The target is the zinc finger DksA/TraR C4-type domain-containing protein from Candidatus Moranbacteria.

Target sequence: METKKLEELKKSLQEEKKDLEENLKKIAKPINIQEGDYETSFEDIGTDKNDSATEVDQYTQNLSVESSLEKKLQNVLDALEKIEKGNYGKCEKCGKDIPLERLVANPSARICMDCS

Starting minibinder: SMLERRIEELRRALREGKEMEAVLVMAKMTFTKQLYAIRELRRRDPEAGRLAEALAEKFYMGQ

Modelled complex:
Amino acid sequence: METKKLEELKKSLQEEKKDLEENLKKIAKPINIQEGDYETSFEDIGTDKNDSATEVDQYTQNLSVESSLEKKLQNVLDALEKIEKGNYGKCEKCGKDIPLERLVANPSARICMDCS
Amino acid sequence: SMLERRIEELRRALREGKEMEAVLVMAKMTFTKQLYAIRELRRRDPEAGRLAEALAEKFYMGQ
């Protein structure tokens, strides 16, 4: 792989890493319900059951998005590590080169099309 | 906005069966924007949204 193309892919991965980390911080931050609880009543929250279906749905949606972003971030970090070690662009299953077209579309790809 | 333009470009490519054009449109967005675009398409045009999700699983959201 040309050095110039590899540097472009590395830069793309670094940009993706930054974007993912920023978005994960937003999702992982607690909702400001806790500040409202402080101002209204601690005792009701600490001792009463909570059975709101809306809160469960919101929590489930947040976990699904967070899980997808975390998995993508791990793939991005692994790709950056491979660039540093000098084995970037190799299929993890068969060892063949991942096509450049696939790496341009998804710089964090781990597996070639044949092994997917 | 640019993101809205990308979402409409993606929708059109998917509806016209232009898979590689759709792949290239998605590649212009970061992963987070790709997820948002798929969610918006599922809301606005459920058929295009299903196609976008399938495409992403095949080329971008998997390993």

All structures and effects on binding here are computed predictions, not measurements.

## Mutant 1

Problem: Does F31→M + Q63→G improve the binder's predicted affinity?

Solution: No, predicted affinity drops sharply. In the starting design, our first baseline, F31 rests against target S68, L69 and K72 while its backbone hydrogen-bonds to target E16. Binder Q63 pairs backbones with target R110. The mutant has no reliable pose, and either edit could be responsible.

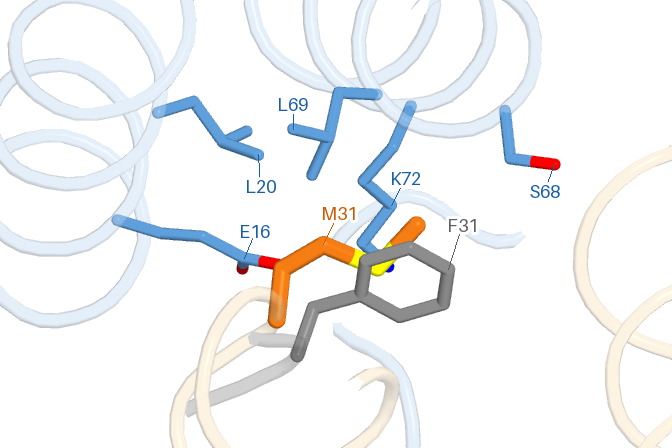
F31→M near target E16, L20, S68, L69 and K72, with the old side chain gray, the new one orange and target residues blue. Each close-up shows one of several predicted models, with close polar atoms joined by dashes; the text goes by what most predictions agree on, which may be fewer bonds.

## Mutant 2

Problem: Does T32→N + L35→A weaken predicted binding?

Solution: Yes, it is predicted to be far weaker. Binder T32 hydrogen-bonds to target D19 and touches target N23, while binder L35 only grazes the target. The mutant cannot be placed with confidence. Asparagine may fit less well, or alanine may leave a gap.

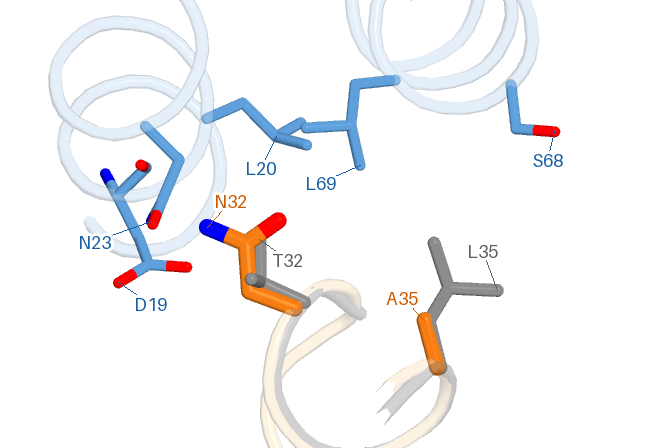
T32→N + L35→A laid onto the baseline pose, near target D19, N23, S68 and L69.

## Mutant 3

Problem: Is F31→W + L35→M expected to make a better binder?

Solution: No, the prediction is a worse one. Tryptophan keeps an aromatic ring but may be too bulky for the spot beside target L69 and K72. With an uncertain pose and a second edit, that is only an inference.

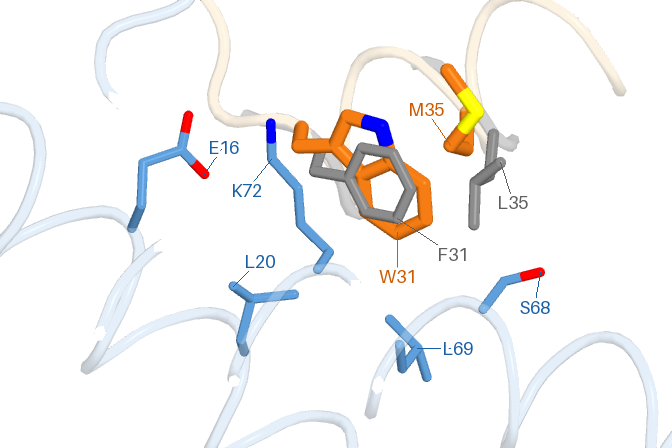
F31→W + L35→M near target E16, L20, S68, L69 and K72.

## Mutant 4

Problem: Does F59→W + Q63→H give the target a stronger predicted partner than the baseline?

Solution: Yes, a far stronger one in the model, and it becomes the baseline. Binder W59 keeps the contact with target M113 and adds hydrogen bonds from its backbone to target R102 and N106. Binder Y60 gains one to the backbone of target A105. Binder H63 lets go of target R110, so the larger ring at 59 seems the likelier contributor, though it is not tested alone.

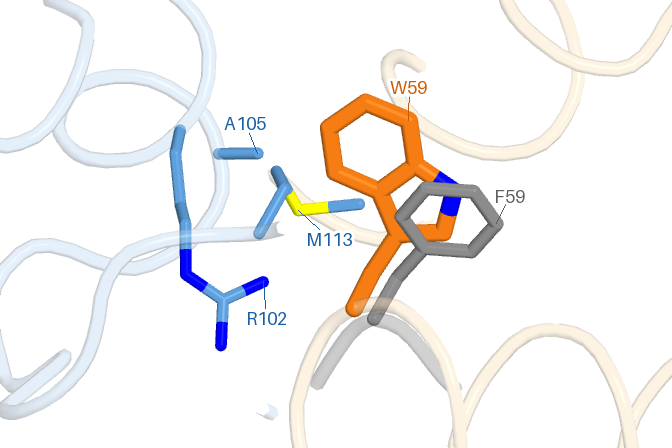
F59→W near target R102, A105 and M113.

## Mutant 5

Problem: Does F31→M + H63→Y improve computed affinity?

Solution: No, computed affinity falls steeply, and no dependable pose emerges. Binder H63 has no lasting contact to lose, whereas F31 lies against target L20, S68, L69 and K72. Flexible methionine may be a poor substitute for a flat ring there.

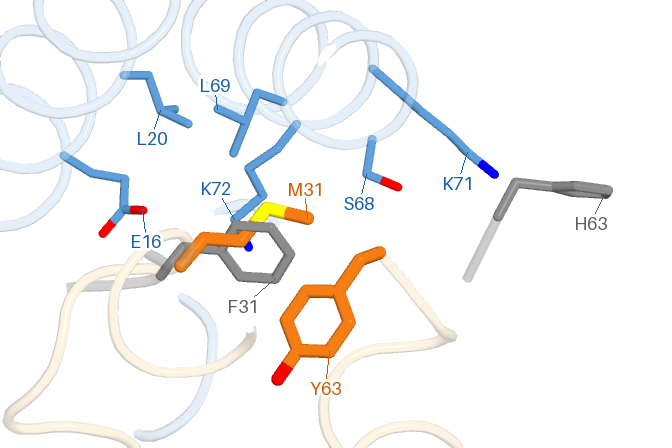
F31→M + H63→Y with target E16, L20, S68, L69, K71 and K72.

## Mutant 6

Problem: Is F31→H + K58→Y predicted to make a weaker binder?

Solution: Yes, predicted binding is much weaker, with the pose unresolved. Histidine would bring a polar ring to the target's leucines. The other edit replaces binder K58, which touches target M113 and bonds through its backbone to target R102. Either could do the damage.

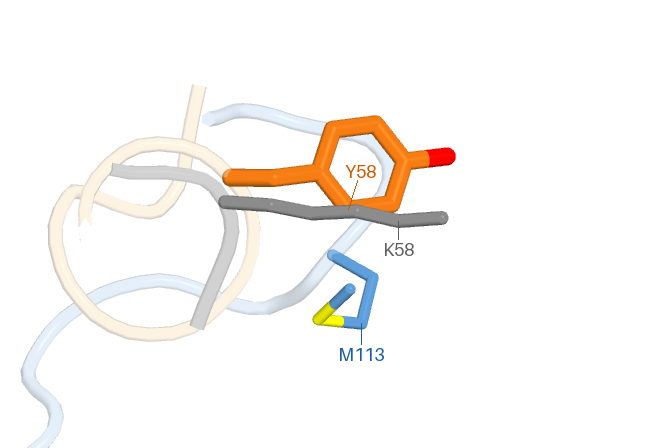
K58→Y laid onto the baseline pose, beside target M113.

## Mutant 7

Problem: Does Y60→N + H63→Q make a better binder in the model?

Solution: Yes, modelled binding improves, and both edits join the baseline. Binder N60 gives up tyrosine's contacts with target A105 and hydrogen-bonds through its backbone to target N106. Binder M61 now covers target A105, perhaps because its smaller neighbor lets the loop resettle. Binder W59 loses its bond to target R102, and the restored Q63 makes no stable contact. The two edits' shares cannot be separated.

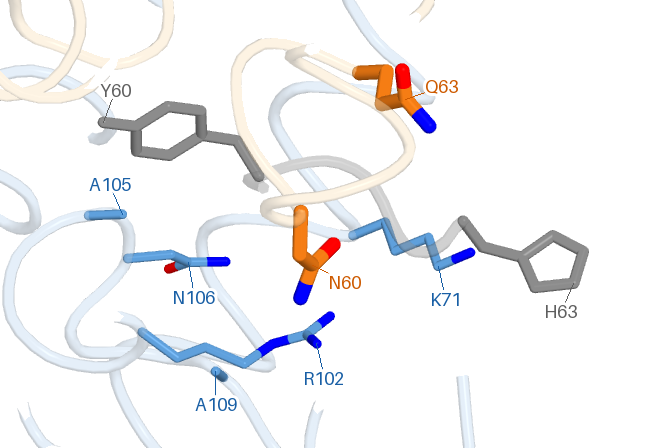
Y60→N + H63→Q with target K71, R102, A105, N106 and A109.

## Mutant 8

Problem: Does E40→D + W59→F give the target a stronger predicted partner?

Solution: No, the predicted partner is far weaker and has no trustworthy pose. Binder W59 spans target E101, R102, A105 and M113, a patch that phenylalanine may cover less fully. Binder E40 makes no steady contact, but aspartate could unsettle its helix.

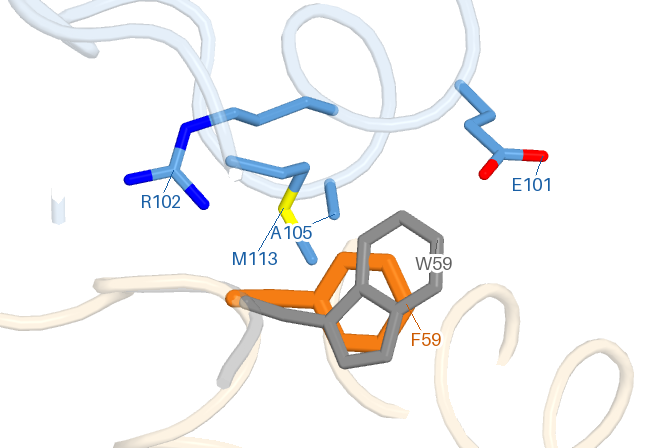
W59→F near target E101, R102, A105 and M113.

## Mutant 9

Problem: Does W59→Y + M61→W improve predicted affinity?

Solution: No, predicted affinity drops a long way. The binder's new tyrosine bonds through its backbone to target N106, but of tryptophan's packing partners it keeps only target M113. Binder W61 leans on target A105 and N106 and hydrogen-bonds to that alanine's backbone. The new bonds apparently cannot make up for lost packing or a bulkier loop.

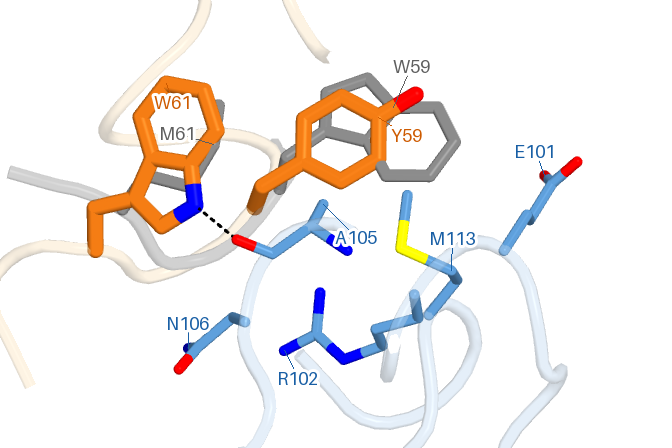
W59→Y + M61→W near target E101, R102, A105, N106 and M113.

## Mutant 10

Problem: Does K58→I weaken modelled binding?

Solution: Yes, modelled binding is weaker. Lysine lies against target M113, while isoleucine only brushes it and target R102, suggesting that reach matters. Gains elsewhere do not compensate: binder A27 meets target A105, binder T32 meets target L69, and the backbone of binder Q63 bonds to target N75.

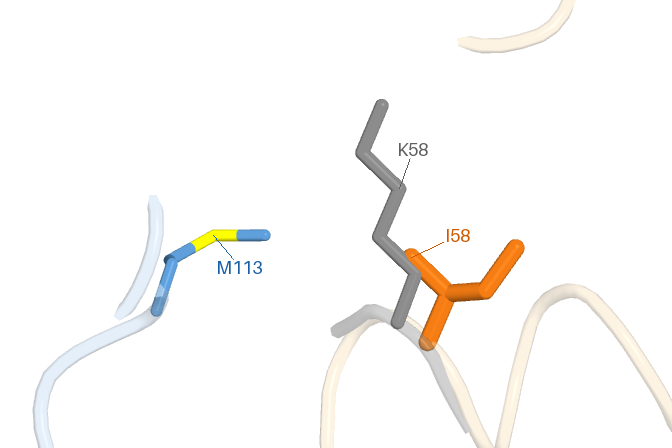
K58→I beside target M113.

## Mutant 11

Problem: Is L35→K expected to make a better binder?

Solution: No, a far worse one is expected, with no convincing pose. In this baseline, binder L35 sits against target Y59. Lysine probably puts a charge where the interface prefers a nonpolar side chain.

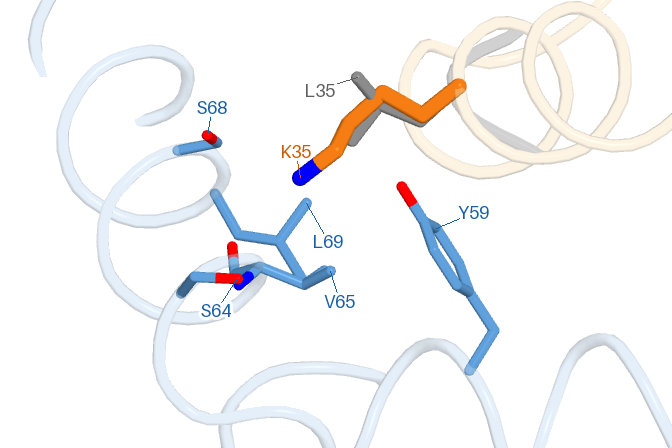
L35→K laid onto the baseline pose, near target Y59, V65, S68 and L69.

## Mutant 12

Problem: Does M2→E + M61→F give the target a stronger predicted partner?

Solution: No, a much weaker one is predicted. Binder position 2 has no persistent contact before or after. Binder F61 still touches target A105 and adds a backbone hydrogen bond to target K72. These contacts do not explain the loss.

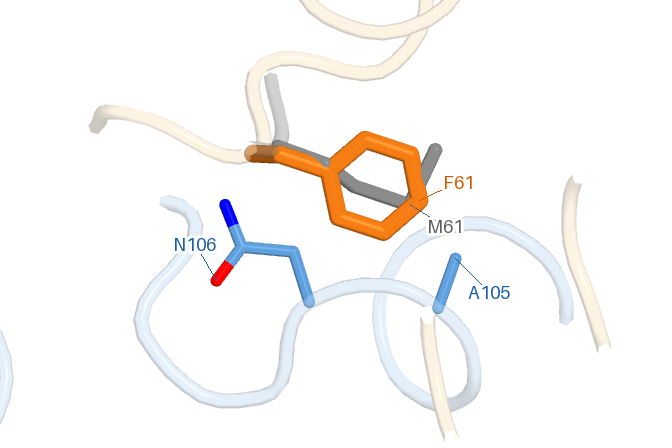
M61→F near target A105 and N106.

## Mutant 13

Problem: Does T30→Q + F31→Y improve computed affinity?

Solution: No, computed affinity plunges and the pose becomes uncertain. Binder T30 hydrogen-bonds to target D19, which glutamine might not reproduce. Tyrosine, meanwhile, adds a hydroxyl that may be unwelcome near target L69.

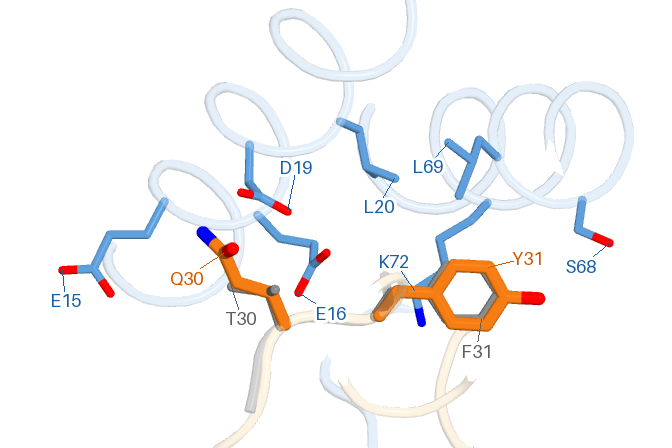
T30→Q + F31→Y laid onto the baseline pose, near target E16, D19, L20, L69 and K72.

## Mutant 14

Problem: Is F31→D + N60→Q predicted to make a weaker binder?

Solution: Yes, far weaker by prediction, and without a settled pose. Aspartate removes the ring and would bring a negative charge near target E16. Glutamine could also disturb the binder loop that bonds to target N106.

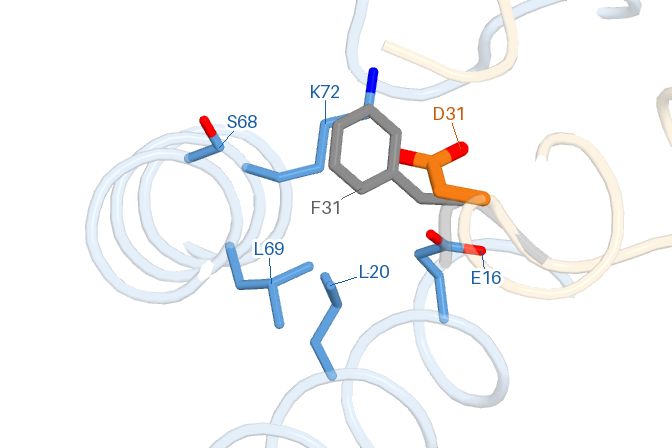
F31→D near target E16, L20, S68, L69 and K72.

## Mutant 15

Problem: Does T30→K make a better binder in the model?

Solution: Yes, modelled binding improves, and K30 enters the baseline. Threonine's hydrogen bond to target D19 is gone, but lysine stretches along target E15, E16 and D19, where its positive charge plausibly suits the acidic surface. Binder A27, F31 and T32 also gain contacts with target A105, L20 and L69, respectively.

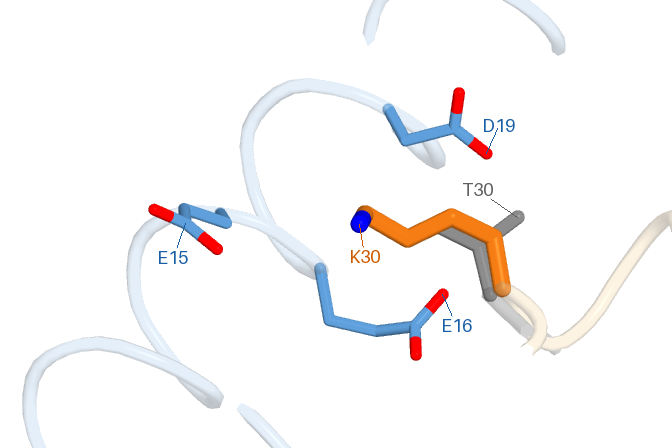
T30→K near target E15, E16 and D19.

## Mutant 16

Problem: Does K33→I + M61→S give the target a stronger predicted partner?

Solution: No, the prediction is a far weaker one that cannot be reliably positioned. Binder K33 only skims target V56, while binder M61 rests on target A105. Serine may be too small and polar for that job, although the isoleucine could also hurt.

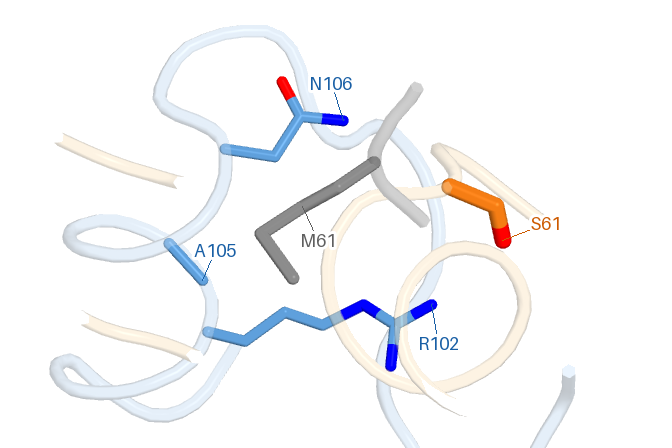
M61→S laid onto the baseline pose, near target R102, A105 and N106.

## Mutant 17

Problem: Does S1→D + M61→F improve predicted affinity?

Solution: No, predicted affinity falls heavily, leaving no clear pose. Binder S1 has no regular contact with the target. M61→F has now fared badly alongside two different edits outside the interface, which suggests that a rigid ring suits target A105 less well than methionine does.

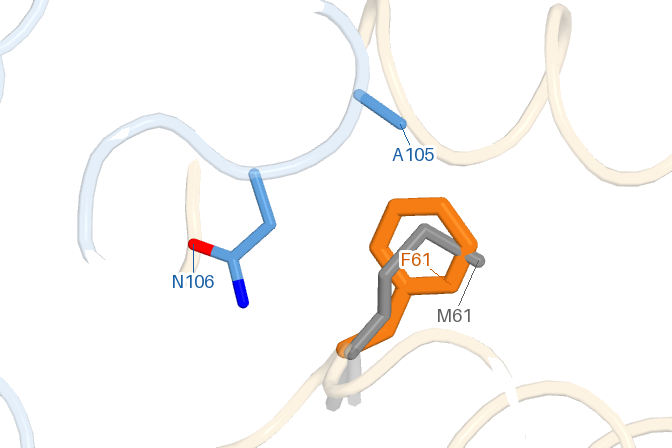
M61→F beside target A105 and N106.

## What this target wants

The best design is mutant 15, predicted to bind far better than the start. It carries T30→K + F59→W + Y60→N, with position 63 back at glutamine.

Final sequence: SMLERRIEELRRALREGKEMEAVLVMAKMKFTKQLYAIRELRRRDPEAGRLAEALAEKWNMGQ

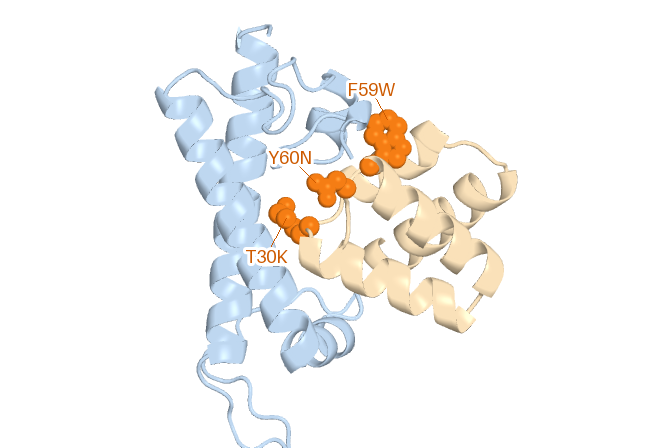
The final complex, with the target pale blue, the binder pale orange and side chains that differ from the start as orange spheres.

The predictions favor two main contact regions. In the first, binder K30 faces the target's acidic E15, E16 and D19, binder F31 nestles against target L20, S68, L69 and K72, and binder T32 hydrogen-bonds to target D19. Leucine is favored at binder position 35. Binder Y36 and R39, never edited, extend this region to target Y59.

In the second, the predictions favor a broad tryptophan at binder position 59, across target E101, R102, A105 and M113. Around it, the binder's long K58 reaches target M113, its compact N60 offers a backbone bond to target N106, and its flexible M61 joins its V23 and A27 against target A105.

The predictions argue against lysine at binder position 35 and isoleucine at 58, each tested alone. On the less direct evidence of paired edits, they also discourage replacing the binder's F31, shrinking its W59, or trading its M61 for serine or an aromatic ring.